Target, a YozE SAM-like domain-containing protein from Eubacterium: MGEKVLFKEWLCARYSGDASYFGDLAKDVAEDKGFPDDGSADDFISYIESQGASEEALKVMSDAYALFMKGDN

Starting design, an antibody Fv: VH: QVQLVQSGAEVKKPGASVKVSCKGSGYTFDGHYIHWVRQAPGQRLEWIGEILPGYSTTKYNQKFKGRVTLTVDISASTAYMELSSLRSEDTAVYYCARNRFIRGYVLSIWGQGTLVTVSS VL: DVVMTQSPLSLPVTPGEPASISCRSSQSLVNKYGNSMLNWYLQKPGQSPQLLIYGVSNRASGVPDRFSGSGSGTDFTLKISRVEAEDVGVYYCMQNLQSPLTFGQGTKVEIK

In silico complex, binder last:
């Protein structure tokens, strides 16, 4: 595994067409001009929390990042 | 093609109740707030309340306290707003709207509206 | 409740001219992270409201760049650089800092 992919790119490429929580997240992240291009889980969670995200959206972001870190990054 | 489709127009007498439905499609229904907003003829938009379907967590505008109930049927991807003890000033178009997932109270998708007329 | 006040309430415009709509809140809309929680909606004749601007200045998908939003705290402005016939309707600001969510009175933009 020599290739690095940013979380935003991974999420949007993998889930934007999916009818799921990750799909919902990916669509919104792709449309949000202020969403960070790169960062840690805490950076992304803090960003959407600062924008008024629901507790469910915070949890889905955390879960998506955890999946990203397991082996597909 | 995220959509919210509402039930048809209603005519009610004062003192009755009305239940408006809002069916969501094209997204994960239980993870997004559904907000209810009304607009009386010639008046501004007025927020009624919100529900997060997966938890049935509700919040209501105090103006409607005791008269409004928000519910969901997750298996039908449908939200409901019931308004009781109707008065003539409750005549309005009632909208449901869904928030953006990562921006809590940004109402990005709206239903077509349901006219509720209260007259004797 | 946060009171939202728009001006003007009626704005007749000539096509191609700029338009400017003011929105003021009765209290600061800045959240604990420093972001102003203010959105703009357009309700075209016979239609549901549609999201135009969120987070003060971010255009929603499909919204032309002739629309711009600015401001902070309690004072906000929506500008249309060159009004087109399709821009007619009622413009509402809405605060989403706290419940109940509250809207301005609306500004009716029409071609004169």
């Amino acid at each position: 595994m020599g290739e690095k992919v940013l979380f935003k790119e991974w999420l949007c490429a993998r889930y934007s067409g999916d009818a799921s929580y990750f799909g919902d997240l990916a669509k919104d992240v792709a449309e949000d001009k202020g969403f960070p291009d790169d960062g840690s889980a805490d950076d992304f969670i803090s960003y959407i929390e600062s924008q008024g995200a629901s507790e469910e959206a915070l949890k889905v972001m955390s879960d998506a990042y955890a999946l990203f870190m397991k082996g597909d990054n | 093609q995220v959509q919210l489709v509402q039930s048809g127009a209603e005519v009610k007498k004062p003192g009755a109740s009305v239940k408006v439905s809002c069916k969501g499609s094209g997204y994960t229904f239980d993870g997004h707030y559904i907000h209810w907003v009304r607009q009386a003829p010639g008046q501004r938009l007025e927020w009624i309340g919100e529900i997060l379907p997966g938890y049935s967590t509700t919040k209501y505008n105090q103006k409607f306290k005791g008269r409004v109930t928000l519910t969901v049927d997750i298996s039908a991807s449908t939200a409901y707003m019931e308004l009781s003890s109707l008065r003539s000033e409750d005549t309005a178009v009632y909208y449901c709207a869904r928030n953006r997932f990562i921006r809590g109270y940004v109402l990005s998708i709206w239903g077509q509206g349901t006219l509720v007329t209260v007259s004797s | 409740d946060v009171v939202m006040t728009q001006s003007p309430l009626s704005l007749p415009v000539t096509p191609g001219e700029p338009a400017s709509i003011s929105c003021r809140s009765s209290q600061s809309l800045v959240n604990k992270y420093g972001n102003s929680m203010l959105n703009w909606y357009l309700q075209k004749p016979g239609q549901s409201p549609q999201l135009l601007i969120y987070g003060v200045s971010n255009r929603a998908s499909g919204v032309p760049d002739r629309f711009s939003g600015s401001g902070s705290g309690t004072d906000f402005t929506l500008k249309i650089s060159r009004v087109e016939a399709e821009d007619v309707g009622v413009y509402y600001c809405m605060q989403n800092l706290q419940s109940p969510l509250t809207f301005g009175q609306g500004t009716k933009v029409e071609i004169k």

All structures and binding effects described here are predicted; none are measured. Residues are numbered sequentially along each chain, not by an antibody scheme.

The site on the target combines an acidic stretch, Asp24, Asp28, Glu31 and Asp32, with the nonpolar side chains of Leu25, Ile48, Ala57 and Val60. Alongside, a helix ending in Glu49, Ser50 and Gln51 leads into a loop from Gly52 to Ser54. Heavy-chain CDR3 occupies the middle of this site. Heavy-chain CDR1 reaches target Tyr21 and Asp24, while light-chain CDR1 meets the end of the helix.

Round 1 makes the heavy-chain substitutions F101Y/Y105T. Phe101 lies against target Tyr21, Asp24, Leu25, Asp28, Ala57 and Val60, whereas heavy-chain Tyr105 only grazes target Gly52. Computed binding is essentially unchanged, and the starting design remains the current lead. The new tyrosine keeps the backbone hydrogen bond to target Asp28 and most of the packing, though not that with Tyr21. Heavy-chain Thr105 makes no lasting contact, and heavy-chain Tyr55 loses its hydrogen bond to target Glu56. Either aromatic ring appears to fit at position 101.

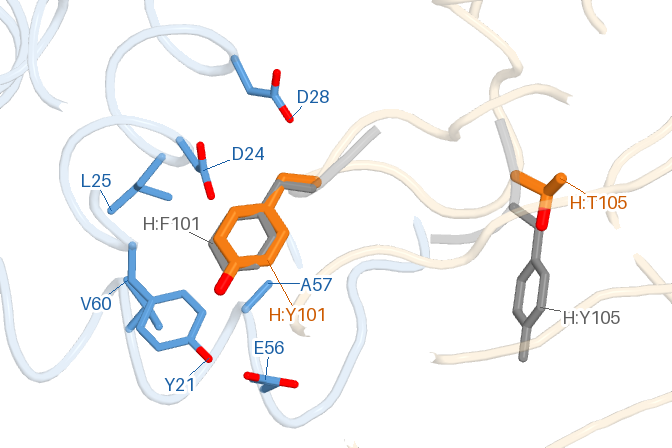
Heavy-chain F101Y/Y105T, with old side chains in gray, new ones in orange, and target residues including Tyr21, Leu25, Asp28 and Val60 in blue. The close-ups each come from a single predicted structure, whose polar contacts are dashed; only those that persist from model to model count as bonds in the text.

Round 2 tries heavy-chain Y55L, replacing the CDR2 tyrosine that hydrogen-bonds to target Glu56. The modelled interaction gets weaker. No reliable pose emerges, but leucine has no hydroxyl to offer the carboxylate, which may matter in the starting design.

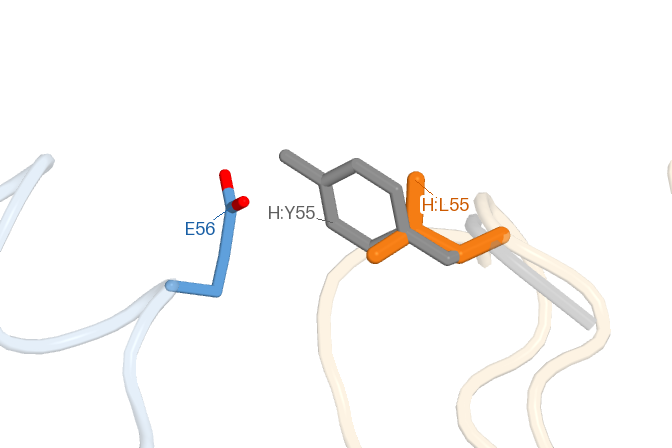
Heavy-chain Y55L, laid onto the earlier design's pose, beside target Glu56.

Round 3 pairs heavy-chain G104L with light-chain Y33I. The glycine makes a backbone hydrogen bond with target Gly52, and the tyrosine rests on target Glu49 and Ser50, hydrogen-bonding to the former. The pair is computed to be unfavorable. The variant cannot be placed with confidence, so crowding by leucine and loss of the aromatic ring both remain possible causes.

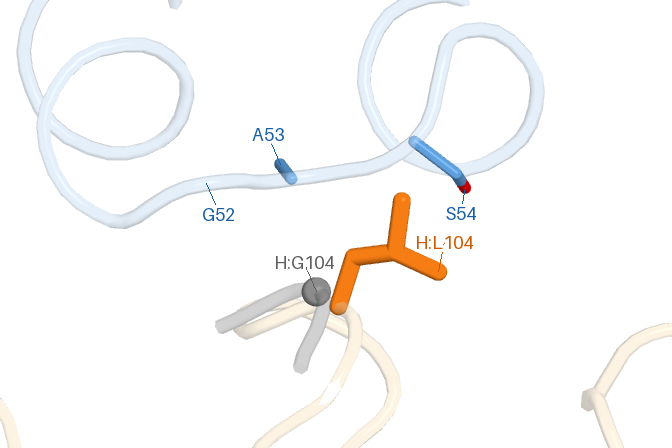
Heavy-chain G104L with target Gly52, Ala53 and Ser54.

Round 4 combines heavy-chain G104T with light-chain N35V. Both old residues hydrogen-bond to target backbone, the glycine at Gly52 and the asparagine at Ser50. Computed binding goes up, and this variant becomes the current lead.

Threonine keeps the backbone bond and adds side-chain hydrogen bonds to the backbone of target Gly52 and Ser54, while heavy-chain Ile102 gains a backbone bond with target Ala53. The valine only brushes target Ser50 and Gln51. Some contacts lapse, including the bond from heavy-chain Tyr55 to target Glu56 and the backbone bond from heavy-chain Thr28 to target Asp24. A small hydroxyl-bearing side chain plausibly suits the loop's exposed backbone, although the valine may share the credit.

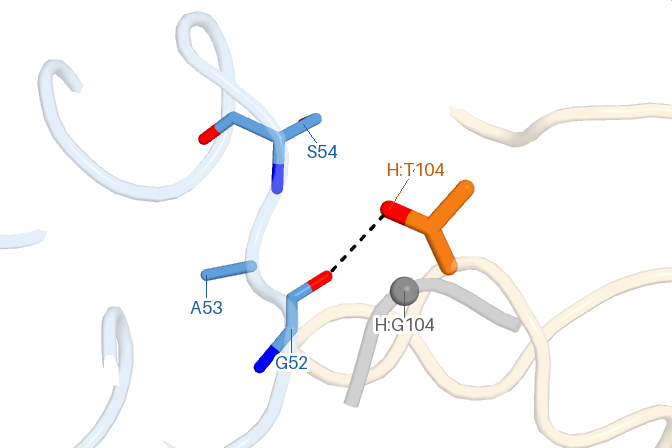
Heavy-chain G104T with target Gly52, Ala53 and Ser54.

Round 5 introduces heavy-chain Y27N, at a CDR1 tyrosine in marginal contact with target Asp24. The substitution is computed to be unfavorable. Asparagine just reaches target Lys27, and nearby contacts rearrange. Heavy-chain Thr28 stops packing against target Tyr21, and heavy-chain Asp30 approaches the like-charged target Asp24. Heavy-chain Tyr33 and Tyr55 find new contacts, apparently without compensating. The old ring may help hold CDR1 in shape.

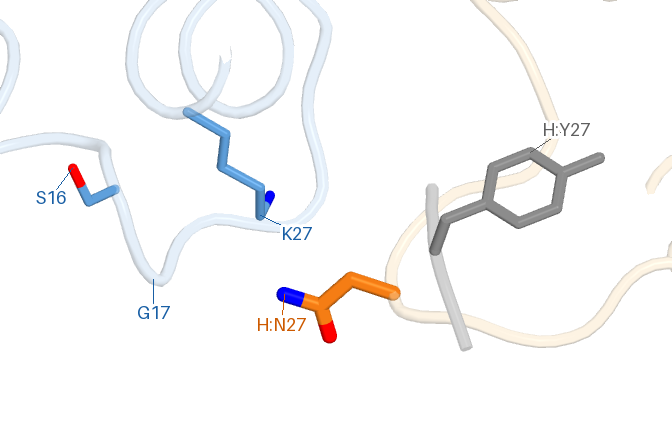
Heavy-chain Y27N, with the old binder laid onto the new pose, near target Ser16, Gly17 and Lys27.

Round 6 tests heavy-chain D30V/I102W. The aspartate hydrogen-bonds to target Tyr21. The isoleucine sits against target Asp28 and Ile48, with its backbone bonded to Asp28 and Ala53. Computed binding goes down sharply, and no dependable pose results. Tryptophan may be too large for this central space, though the loss of the aspartate could also contribute.

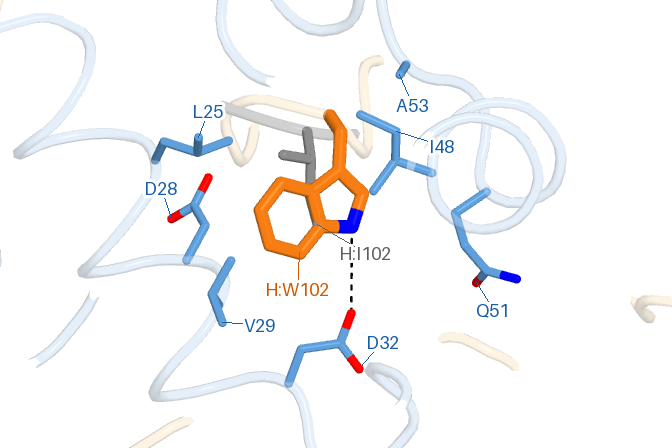
Heavy-chain I102W among target residues including Leu25, Asp28, Asp32 and Ile48.

Round 7 makes light-chain Y33F, removing the hydroxyl from a ring that lies on target Glu49 and Ser50. The modelled interaction holds about level, and the current lead keeps its tyrosine. Phenylalanine covers the same residues, suggesting that the hydroxyl adds little in this background.

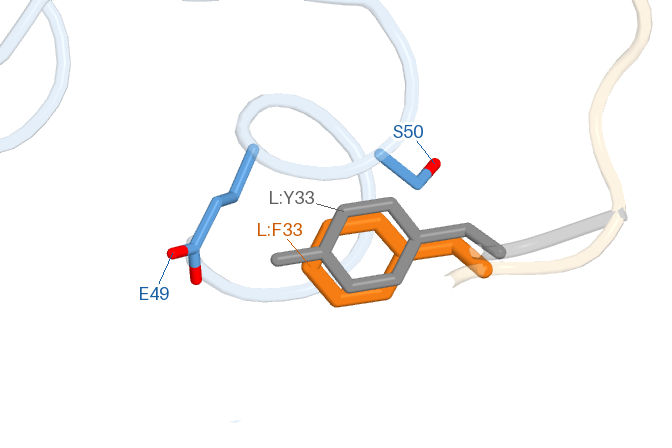
Light-chain Y33F with target Glu49 and Ser50.

Round 8 brings in heavy-chain Y33A/I102V. This tyrosine contacts target Ser54, and the isoleucine contacts target Asp28 and Ile48. The combination is computed to be strongly unfavorable. There is no trustworthy pose to inspect, but both substitutions remove packing surface, and either could leave a gap at the interface.

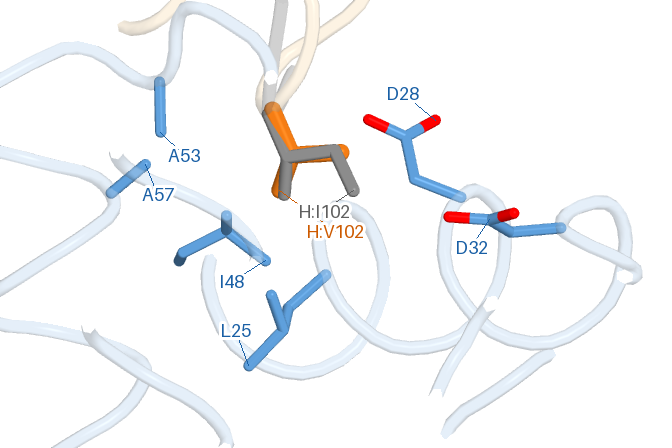
Heavy-chain I102V with target residues including Leu25, Asp28, Ile48 and Ala53.

Round 9 turns to heavy-chain R103K. The arginine forms a salt bridge with target Asp32, hydrogen-bonds to target Tyr47 and Gln51, and lies along that glutamine. The modelled interaction gets much weaker, and the variant's placement is uncertain. Because lysine keeps the positive charge, the likely requirement is arginine's reach and its flat guanidinium group, which can donate hydrogen bonds in several directions.

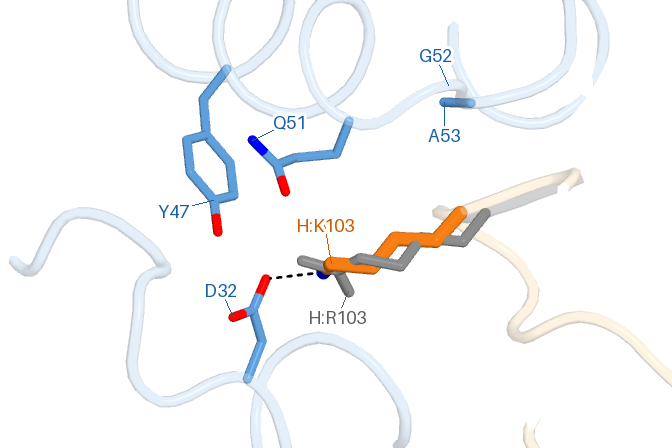
Heavy-chain R103K with target residues including Asp32, Tyr47 and Gln51.

Round 10 makes the light-chain substitutions N31Q/M37H. The asparagine hydrogen-bonds to the backbone of target Ser50, and the methionine lightly touches target Gln51. Computed binding goes down a long way, with no convincing pose. A longer amide might overshoot its backbone partner, or histidine might fit poorly where flexible methionine sits; the two effects cannot be separated.

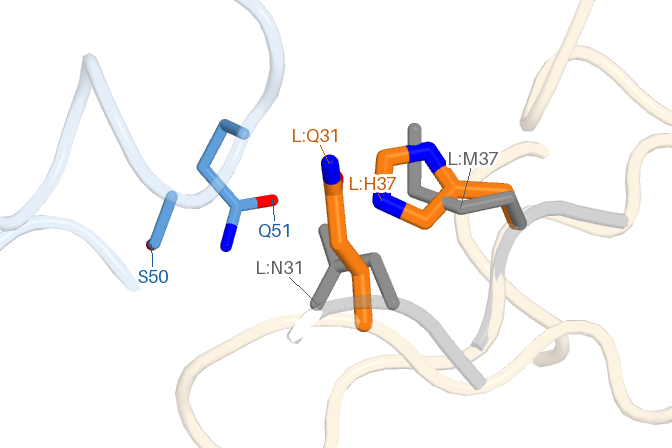
Light-chain N31Q/M37H, laid onto the earlier design's pose, beside target Ser50 and Gln51.

Round 11 joins heavy-chain I102L to light-chain Y33S. The isoleucine rests against target Asp28 and Ile48, and the tyrosine against target Glu49 and Ser50. Together they are computed to be unfavorable. Leucine preserves the packing and backbone bonds and also reaches target Leu25, while heavy-chain Phe101 gains contact with target Tyr21. Serine touches target Ser50 but no longer Glu49. The missing light-chain ring is the more visible loss, although a cost from leucine is not excluded.

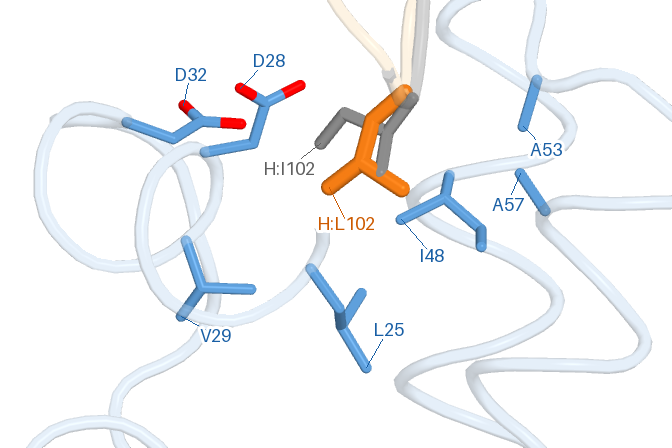
Heavy-chain I102L among target residues including Leu25, Asp28, Ile48 and Ala53.

Round 12 alters heavy-chain CDR2 with L52D/Y55L. Leu52 has no persistent target contact, and Tyr55 now only skims target Glu56. The modelled interaction gets stronger, and both substitutions pass into the current lead. The new leucine packs against target Glu56, and heavy-chain Asp30 gains packing with target Tyr21.

The new aspartate sits near the like charge of target Glu56, so the contacts do not fully explain the gain. Y55L alone is computed to be unfavorable in round 2, where the tyrosine has a hydrogen bond to lose. That bond is already absent here, so the difference may reflect the changed background, the accompanying L52D, or both.

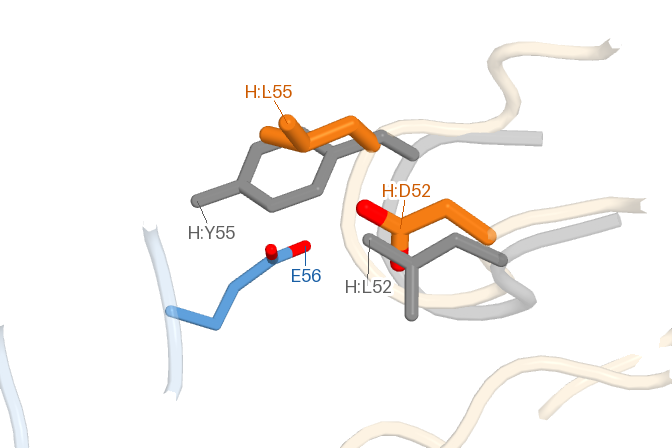
Heavy-chain L52D/Y55L with target Glu56.

Round 13 tries heavy-chain R100Q, replacing a CDR3 arginine that forms a salt bridge with target Glu31. The substitution is computed to be strongly favorable and joins the current lead. Glutamine makes only glancing contact with target Asp28, and heavy-chain Tyr33 loses its packing against target Ser54. These contacts do not account for the result. Exposed salt bridges often yield little once the cost of displacing water is paid, and a smaller, neutral residue may let the loop settle more easily.

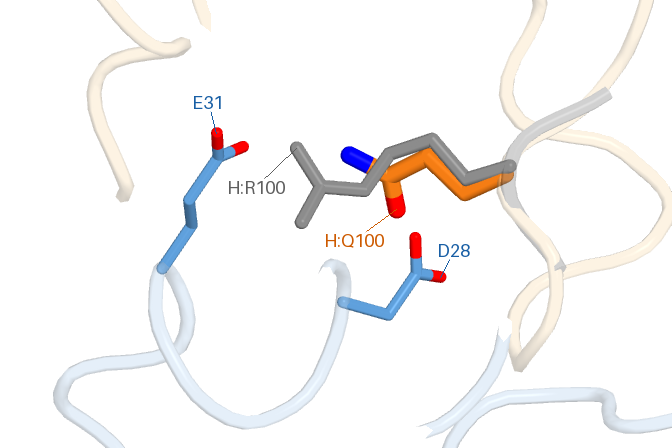
Heavy-chain R100Q with target Asp28 and Glu31.

Round 14 tests heavy-chain G31N/I102R. The glycine scarcely meets target Tyr21, while the isoleucine still lies against target Asp28 and Ile48. Computed binding goes down steeply, and the pose is unresolved. Despite the acidic residues nearby, arginine may be forced to bury its charge on a nonpolar patch. Adding a side chain at the glycine could also disturb CDR1.

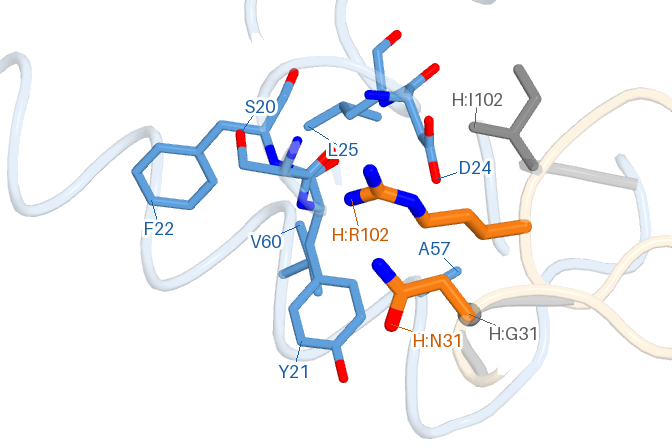
Heavy-chain G31N/I102R, laid onto the earlier design's pose, with target residues including Tyr21, Asp24 and Leu25.

Round 15 makes heavy-chain Y33F/R103N. The tyrosine is now only in faint contact with target Ser54, whereas the arginine engages target Asp32, Tyr47 and Gln51. The modelled interaction becomes far weaker. Phenylalanine has no stable contact. Asparagine touches target Gln51 and bonds to its backbone, but the salt bridge and the bond to target Tyr47 are gone. Heavy-chain Ile102 and light-chain Tyr54 pick up contacts with target Asp32, while heavy-chain Phe101 loses packing with target Asp28. Loss of the arginine network is the likelier cause.

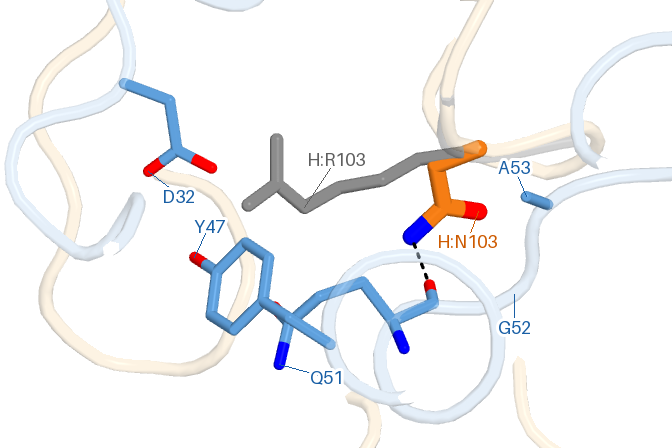
Heavy-chain R103N with target residues including Asp32, Tyr47 and Gln51.

Round 16 applies heavy-chain Y33K to the same tyrosine at the edge of target Ser54. This is computed to be unfavorable. Lysine finds no steady partner, not even target Glu56, and heavy-chain Phe101 again loses packing with target Asp28. The tyrosine may therefore support CDR3 more than it contacts the target.

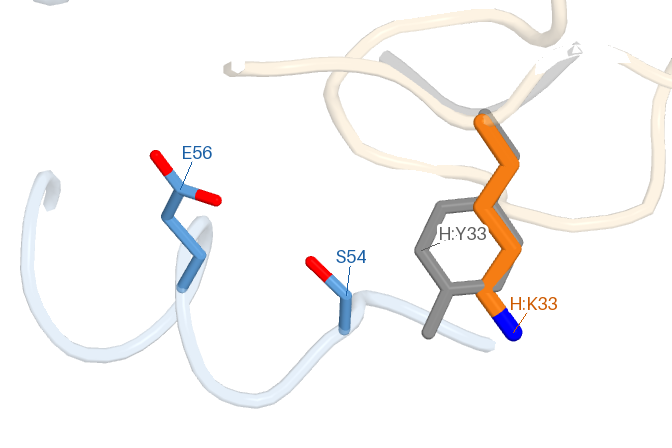
Heavy-chain Y33K with target Ser54 and Glu56.

Round 17 introduces heavy-chain R103P, replacing the side chain that links target Asp32, Tyr47 and Gln51. Computed binding goes down by a wide margin, and no credible pose is found. Proline can supply none of those polar bonds, and its ring may also constrain the CDR3 backbone.

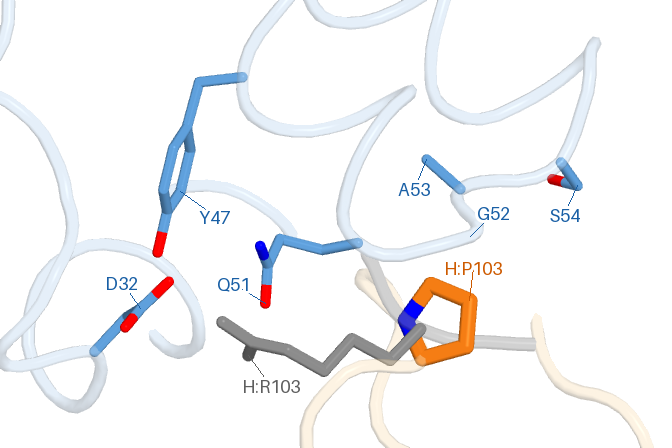
Heavy-chain R103P with target residues including Asp32, Tyr47, Gln51 and Gly52.

Round 18 pairs heavy-chain R103H with light-chain N31Y. The arginine bonds to target Asp32, Tyr47 and Gln51, and the asparagine to the backbone of target Ser50. The pair is computed to be highly unfavorable. Histidine hydrogen-bonds to target Asp32 and touches Gln51, but lacks the salt bridge and the other hydrogen bonds. The new tyrosine merely rests on target Ser50. Among other shifts, light-chain Lys32 gains a salt bridge with target Glu49, and heavy-chain Ile102 loses its backbone bond with target Ala53. Both substitutions give up specific polar contacts, so both may contribute.

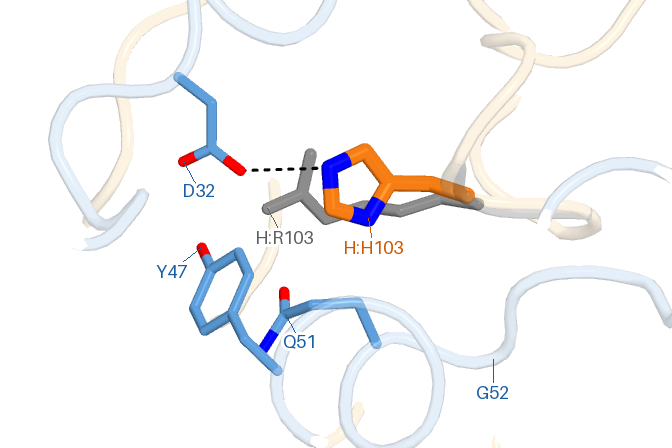
Heavy-chain R103H with target Asp32, Tyr47, Gln51 and Gly52.

The best design overall is the lead from round 13, carrying heavy-chain L52D/Y55L/R100Q/G104T and light-chain N35V. Its computed binding is far stronger than that of the starting design, and its interface is predicted with confidence.

Final design: VH: QVQLVQSGAEVKKPGASVKVSCKGSGYTFDGHYIHWVRQAPGQRLEWIGEIDPGLSTTKYNQKFKGRVTLTVDISASTAYMELSSLRSEDTAVYYCARNQFIRTYVLSIWGQGTLVTVSS VL: DVVMTQSPLSLPVTPGEPASISCRSSQSLVNKYGVSMLNWYLQKPGQSPQLLIYGVSNRASGVPDRFSGSGSGTDFTLKISRVEAEDVGVYYCMQNLQSPLTFGQGTKVEIK

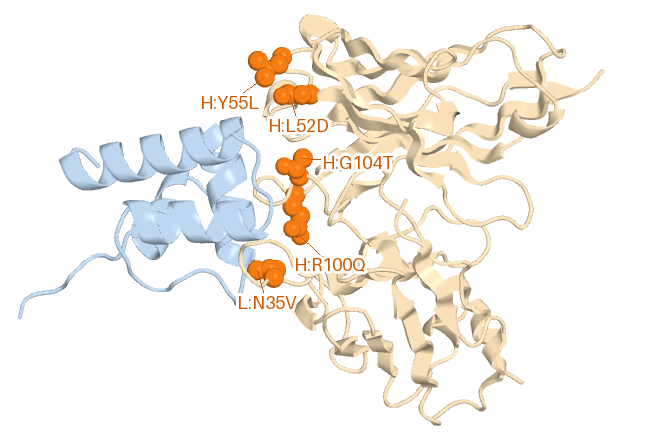
The whole final complex, with the target in pale blue, the binder in pale orange, and side chains that differ from the start as orange spheres.

The predictions favor an interface carried by heavy-chain positions 101 to 104. Position 101 suits an aromatic ring, phenylalanine or tyrosine, over target Leu25, Ala57 and Val60. Position 102 is best left as isoleucine against target Asp28 and Ile48, although every alternative is tested alongside another substitution. Position 103 calls for arginine to span target Asp32, Tyr47 and Gln51, and even lysine is a poor replacement. At position 104, threonine, introduced together with light-chain Val35, offers a hydroxyl to the backbone of target Gly52 and Ser54.

Around this core, the favored design keeps heavy-chain Thr28 and Asp30 at target Tyr21, light-chain Asn31 at the backbone of target Ser50, and an aromatic ring at light-chain position 33. Heavy-chain Tyr27 and Tyr33 appear worth keeping despite their slight contacts, and heavy-chain Asp52 and Leu55 are supported only as a pair. The predictions argue against resizing heavy-chain Ile102 or adding positive charge simply because the site is acidic: they favor arginine at heavy-chain position 103, where it has a network of partners, but neutral glutamine at position 100.